The target is the autoinducer 2-degrading protein LsrG from Alphaproteobacteria.

Target sequence: MFVVTVEVVLKEDVIEELRSAFLAMDKASAEEAGCIKYVSSADVHDPRIIRIYEEWESMDALTLHFKTPHMTEFQKVFASVEASSMQAKVYEISRELPFPN

Starting antibody Fv, numbered sequentially along each chain: VH: DVQLQESGPGLVKPSQSLSLTCSVTGYSKNLIYYDSWIRQFPGNKLEWMGYIIFESSTDFNPSLKSRFSITRDTSKNQFFLKLNSVTTEDTATYYCTRNTVFVPYFEFWGQGTSVTVSS VL: DIQLTQTTSSLSASLGDRVTISCRASQDIDDYLNWYQQKPDGTVKLLIYYASKLASGVPSRFTASGSGRDYSLAISNLEQEDIATYFCQQSYSELLTFGGGTKLEIK

All structures and outcomes here are computed rather than measured, with each substitution's effect inferred from a prediction of the complex.

When heavy-chain K29T and S57E are modeled together, the complex is about as stable as before. Heavy-chain position 29 has no steady contact either way. In CDR-H2, the glutamate stays against target T63 but gives up the serine's hydrogen bond and sits near the like charge of target D60. That bond therefore seems dispensable, or its loss is offset. The starting design remains the running best.

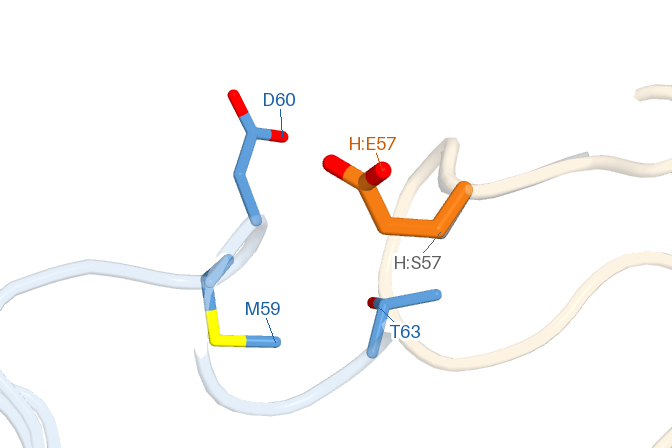
Heavy-chain S57E beside target M59, D60 and T63, with the old side chain gray, the new one orange and target residues blue. Here and below, any dashes link polar atoms that lie close in one sampled model; the text counts only contacts that most of the models share.

With heavy-chain V101M and F102V plus light-chain Y50Q, predicted affinity falls sharply. In the running best, heavy-chain V101 rests on target F66, heavy-chain F102 on target V6 and M86, and light-chain Y50 on target K76. The candidate has no reliable placement, so its contacts cannot tell us which change matters most.

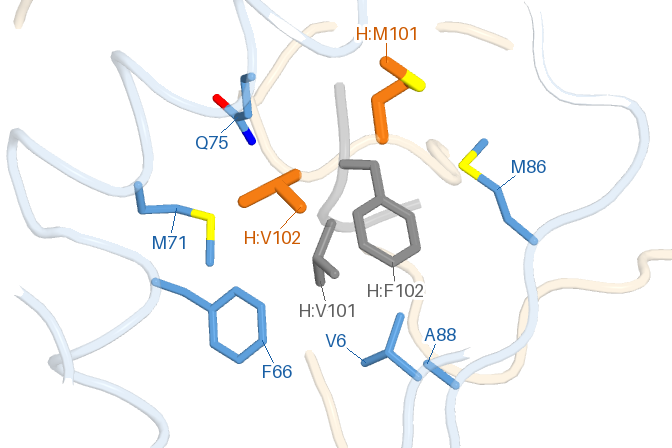
Heavy-chain F102V and V101M, laid onto the earlier pose, near target V6, F66 and M86.

After heavy-chain F102V alone, predicted binding is reduced. The CDR-H3 phenylalanine reaches target V6 and M86, whereas valine only grazes target Q75 and M86. The binder shifts, and heavy-chain N30 loses its backbone hydrogen bond to target A88. Valine is hydrophobic too, so the likely problem is reach. The loss is smaller than the previous candidate's, suggesting that the other substitutions there added harm.

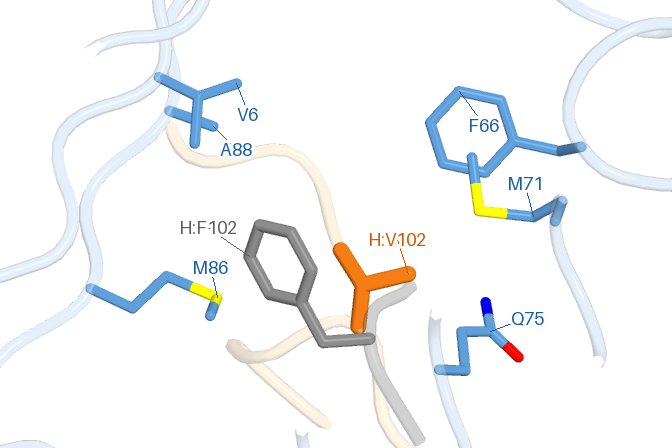
Heavy-chain F102V among target V6, Q75, M86 and A88.

Predicted binding with heavy-chain D59E and V101I improves. Each adds a carbon while preserving the chemistry. The glutamate keeps the salt bridge to target K67, and the isoleucine keeps both the contact with target F66 and the backbone hydrogen bond to target Q75. Nearby, heavy-chain I32 gains target K89 and heavy-chain F102 gains target A88. The fit may simply be snugger, though neither substitution can be credited alone. Both are carried forward in the new running best.

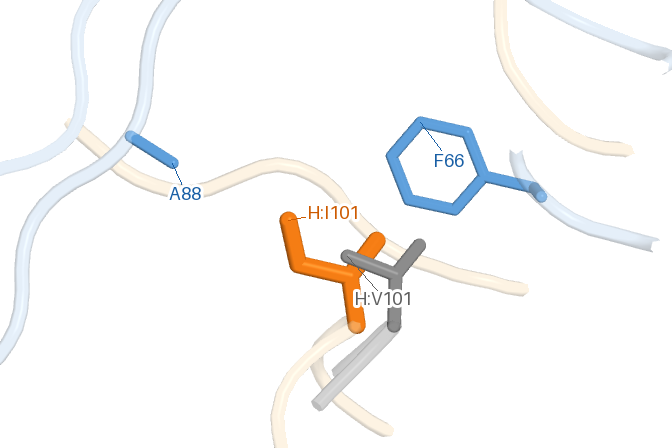
Heavy-chain V101I with target F66 and A88.

The heavy-chain S57F candidate shows a large loss in predicted affinity. The ring lies against target T63 and K67, and the serine's hydrogen bond is gone. Glutamate lost that bond without evident cost, so bulk is the better explanation. The ring may wedge the binder out of position: over in CDR-H1, heavy-chain N30 and L31 both lose their backbone hydrogen bonds to target A88.

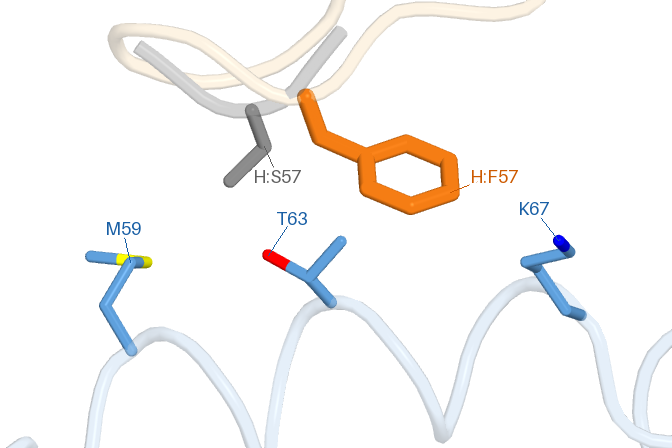
Heavy-chain S57F beside target M59, T63 and K67.

Once heavy-chain I32W and light-chain Y32W are introduced, the antibody is predicted to be a much weaker binder. The isoleucine normally fits against the target strand at A88, K89 and V90. The tyrosine lies along target T72 and K76 and hydrogen-bonds to the backbone of the former. Tryptophan could crowd either site, but no dependable pose emerges to show which.

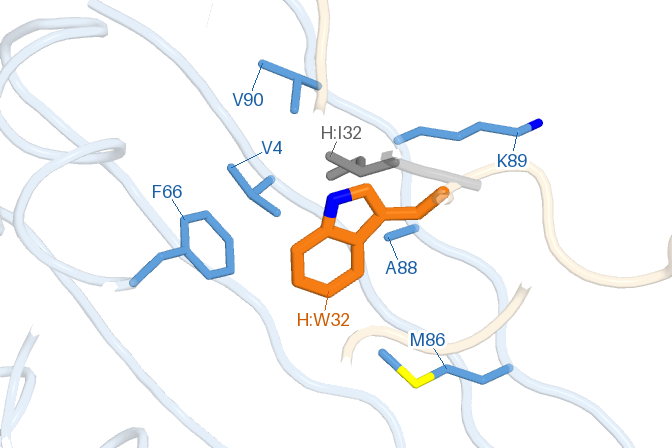
Heavy-chain I32W near target V4, F66, A88, K89 and V90.

When heavy-chain I101K is modeled with light-chain D30W and Y50W, the complex is strongly destabilized. These changes put a charge where isoleucine met target F66, remove the aspartate's salt bridge to target K76, and enlarge a ring that rested on target K76 and A79. Each is a plausible liability, and the binder's position is too uncertain to separate them.

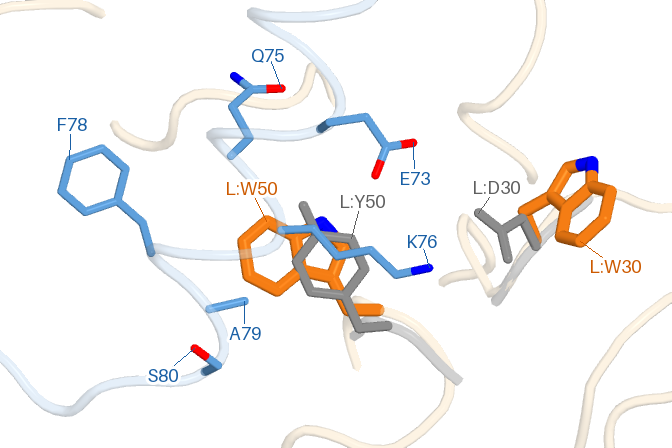
Light-chain Y50W and D30W, laid onto the earlier pose, near target E73, Q75, K76 and A79.

The candidate with heavy-chain N30T, L31F and V103N has much lower predicted affinity. Threonine retains the backbone hydrogen bond to target A88 but loses the asparagine's contacts with target Q87 and K89. Phenylalanine touches target M86 and Q87 but lacks the leucine's backbone bond to target A88. Heavy-chain position 103 goes from grazing target Q75 to no steady contact. A looser grip on the strand may explain the loss, and it illustrates how side chains can influence bonds made by the backbone.

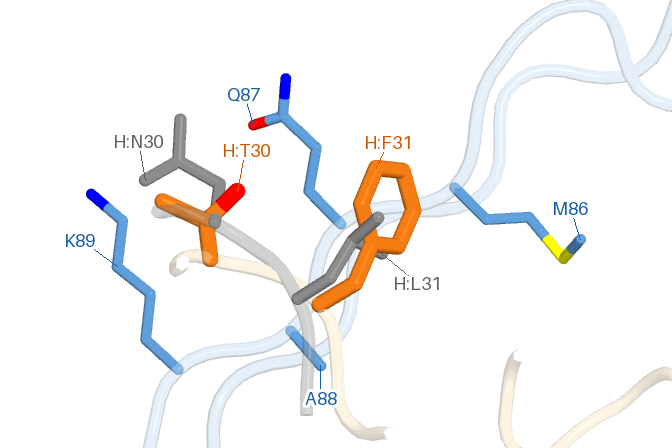
Heavy-chain N30T and L31F along target M86, Q87, A88 and K89.

After heavy-chain L31D, I32L and Y34T, predicted binding is greatly reduced. The aspartate moves over to target K89, the new leucine adds target V4, and the threonine loses the tyrosine's faint contact with target F66. The backbone pairing also slides: heavy-chain N30 now bonds to target V90, and heavy-chain L32 takes over target A88. CDR-H1 still finds the strand, but apparently in a less favorable alignment.

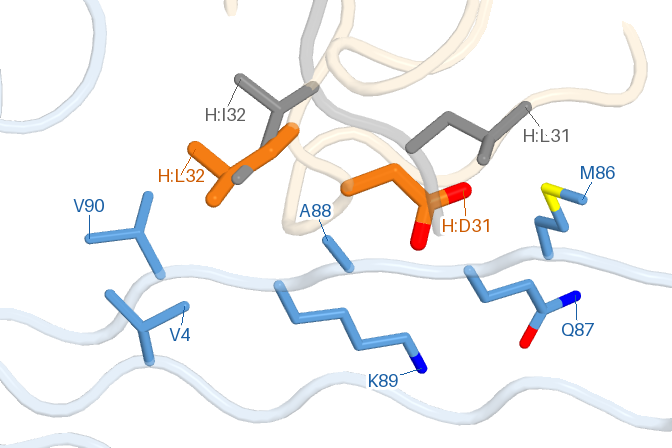
Heavy-chain I32L and L31D beside target V4, Q87, A88, K89 and V90.

Predicted binding with heavy-chain Y34D and light-chain Y50P worsens markedly. The aspartate only brushes target Q75. In CDR-L2, the tyrosine had hydrogen-bonded to the backbone of target Q75 and K76 and leaned on target K76 and A79, while proline just skims target A79 and S80. The binder shifts and the CDR-H1 bonds to target A88 disappear. Losing a ring from each chain probably removes support for the original orientation.

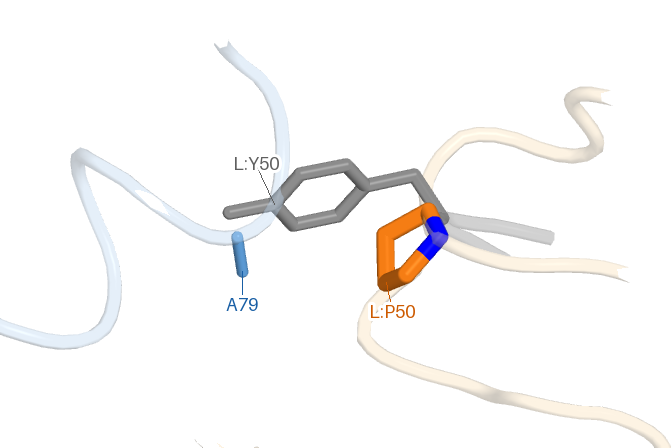
Light-chain Y50P near target A79, with the old binder laid onto the new pose.

The candidate carrying heavy-chain I32M and S57N shows a steep drop in predicted affinity. Methionine keeps the isoleucine's partners and extends to target V4 and F66, while asparagine touches target T63 without a hydrogen bond. As in the candidate with heavy-chain I32L, position 32 takes over the backbone bond to target A88 from heavy-chain positions 30 and 31. A side chain can gain contacts while the interface as a whole deteriorates, perhaps because its neighbors are displaced.

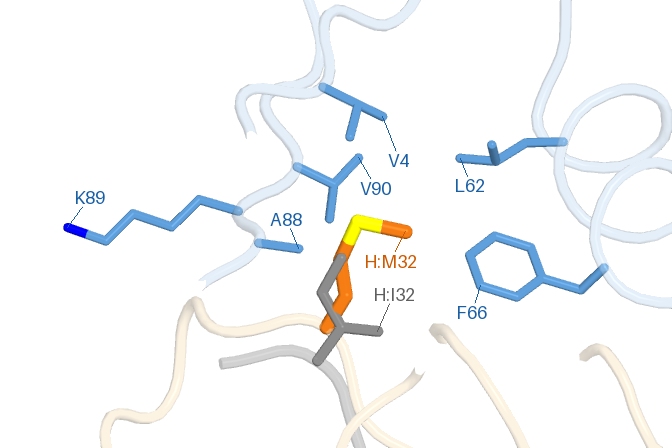
Heavy-chain I32M among target V4, F66, A88, K89 and V90.

Once heavy-chain I32Y and light-chain D30S are introduced, the antibody is expected to bind far more weakly. Serine removes a possible repulsion from target E73, but it also sacrifices the salt bridge to target K76. Tyrosine again puts a large ring where isoleucine fitted the target strand. As with tryptophan there, no trustworthy pose results, which makes crowding a suspect, although neither ring is tested alone.

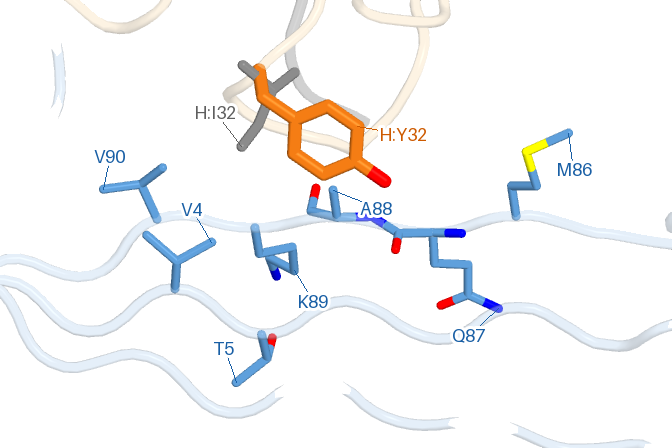
Heavy-chain I32Y, laid onto the earlier pose, beside target V4, A88, K89 and V90.

When heavy-chain N30Q, Y51W and F102I are modeled, the complex becomes much less stable. Glutamine makes only glancing contact with the strand and lacks the asparagine's backbone bond to target A88. The binder shifts, with tryptophan meeting target Q75 where tyrosine had brushed target K67. Isoleucine touches target Q75 and M86 but misses target V6 and F78, which the phenylalanine reached. This echoes heavy-chain F102V and again suggests that a short, branched side chain cannot fill the site.

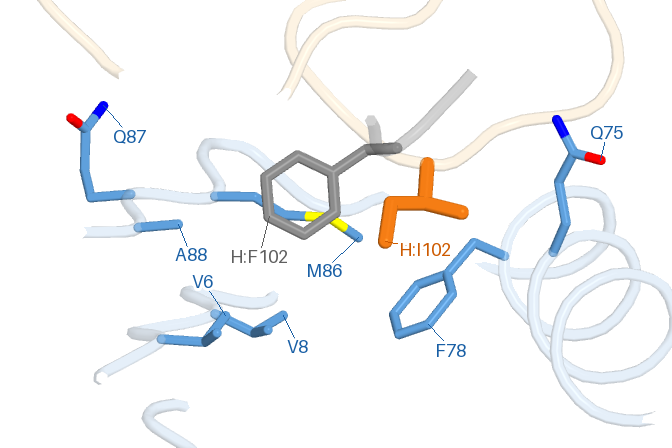
Heavy-chain F102I among target V6, V8, Q75, F78 and M86.

With heavy-chain P104F and light-chain Y49T and K53E, predicted affinity decreases greatly. The original residues are peripheral: the proline grazes target Q75, the framework tyrosine grazes target A79, and the lysine rests on that same alanine. These modest contacts do not explain the loss, and the candidate cannot be placed with confidence. Added bulk in CDR-H3 or the charge reversal in CDR-L2 could be responsible.

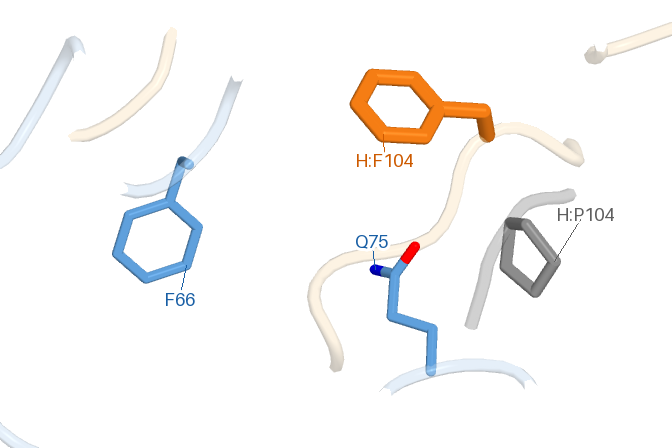
Heavy-chain P104F, laid onto the earlier pose, near target F66 and Q75.

After heavy-chain I32V and light-chain K53L, modeled binding is much weaker. Valine keeps target A88 but no longer reaches target K89 or V90, and leucine loses the lysine's contact with target A79. Heavy-chain F102 also slips off target A88. Smaller, larger and differently branched replacements for heavy-chain I32 have now all accompanied large losses. That suggests a close shape requirement, with the caution that each came with other substitutions.

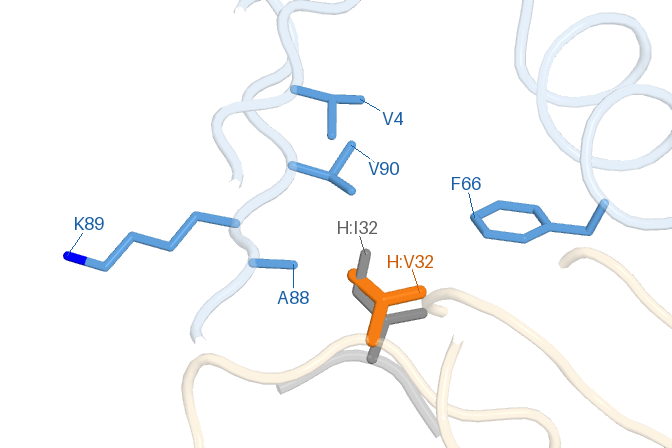
Heavy-chain I32V with target V4, F66, A88, K89 and V90.

Predicted binding with heavy-chain L31I and F102R and light-chain Y50H worsens severely. Arginine forms a salt bridge to target E54 and still touches target F78 and M86, but it loses target V6. The isoleucine moves to target K89, and histidine gives up the tyrosine's hold on target Q75 and K76. The binder shifts, and heavy-chain N30 again pairs with target V90 instead of A88. The new salt bridge evidently cannot offset these changes, perhaps partly because moving a charge out of water is costly.

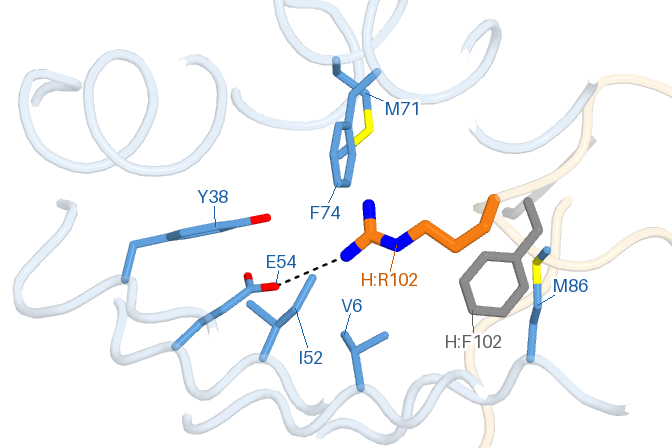
Heavy-chain F102R among target V6, Y38, E54, F74 and M86.

The heavy-chain V103S candidate shows a gain in predicted affinity. Valine only grazed target Q75, and serine has no steady target contact, so the contacts do not explain the gain. A small polar residue may suit the shape or water exposure of CDR-H3. Asparagine here was part of a large loss, but it came with two CDR-H1 changes that could have masked its effect. Heavy-chain V103S joins the running best.

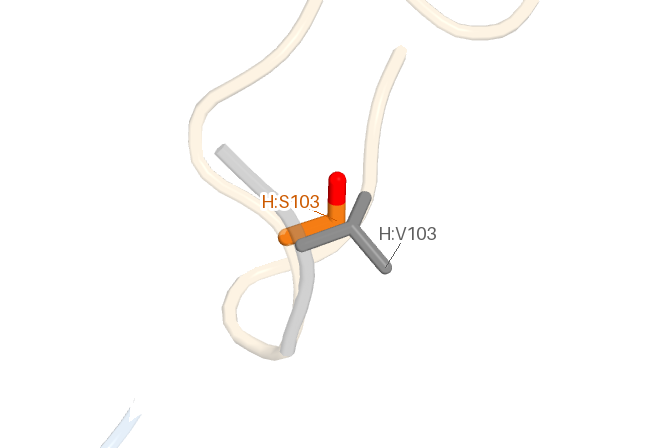
Heavy-chain V103S, with no target residue close enough to be drawn.

Once heavy-chain Y34F and P104N and light-chain Y49K are introduced, the antibody is predicted to be a tighter binder. Phenylalanine settles against target F66, which tyrosine only brushed, and dropping the hydroxyl plausibly suits this nonpolar neighbor. The asparagine just skims target T72 and Q75, and the lysine remains marginal at target A79. Elsewhere, heavy-chain L31 gains target M86, heavy-chain F102 reaches target V8, and light-chain Y32 adds a hydrogen bond to the backbone of target E73. The credit belongs to the group, and all three substitutions are kept.

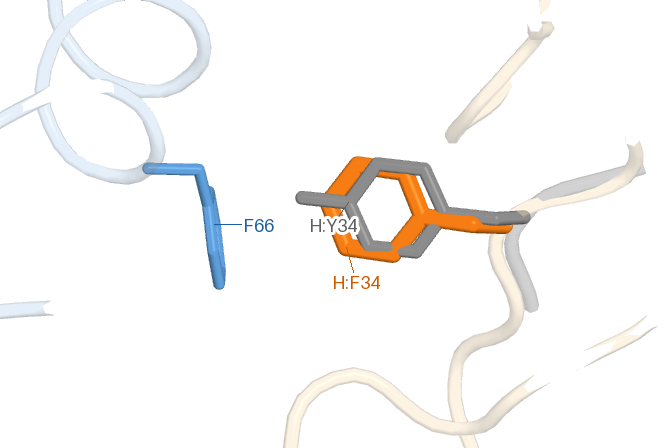
Heavy-chain Y34F beside target F66.

This candidate is the overall best, combining heavy-chain Y34F, D59E, V101I, V103S and P104N with light-chain Y49K. It is predicted to bind far better than the starting design, and its interface is modeled with confidence.

Final sequence: VH: DVQLQESGPGLVKPSQSLSLTCSVTGYSKNLIYFDSWIRQFPGNKLEWMGYIIFESSTEFNPSLKSRFSITRDTSKNQFFLKLNSVTTEDTATYYCTRNTIFSNYFEFWGQGTSVTVSS VL: DIQLTQTTSSLSASLGDRVTISCRASQDIDDYLNWYQQKPDGTVKLLIKYASKLASGVPSRFTASGSGRDYSLAISNLEQEDIATYFCQQSYSELLTFGGGTKLEIK

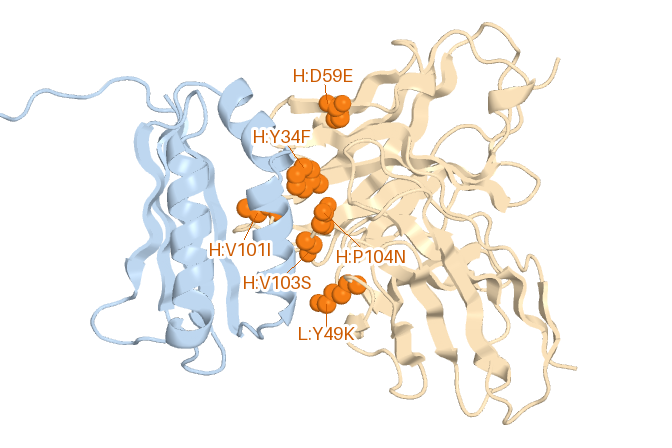
The whole final complex, with the target pale blue, the binder pale orange and side chains that differ from the start as orange spheres.

The predictions favor a binder that covers this target's hydrophobic surface with closely fitted side chains. Heavy-chain position 102 needs the reach of phenylalanine to meet target V6, V8, F78 and M86. Target F66 is well served by heavy-chain F34, I101 and F54, the last of which also covers target M59, L62 and V90 and is never varied. Along the target strand, the favored arrangement is heavy-chain N30, L31 and I32, with the asparagine's backbone bonded to target A88.

Around that core, the predictions favor acidic partners for the target's lysines: heavy-chain E59 for K67 and light-chain D30 for K76. They also favor keeping light-chain Y32 and Y50 against the target helix from T72 to A79, light-chain K53 beside target A79 and S80, and a small serine at heavy-chain position 103.

The clearest things to avoid, each tested alone, are a bulky ring at heavy-chain position 57 and a short side chain at heavy-chain position 102. The combined substitutions also argue against reshaping heavy-chain I32 or replacing light-chain Y50. Be wary of any new contact that comes at the price of sliding CDR-H1 along the target strand.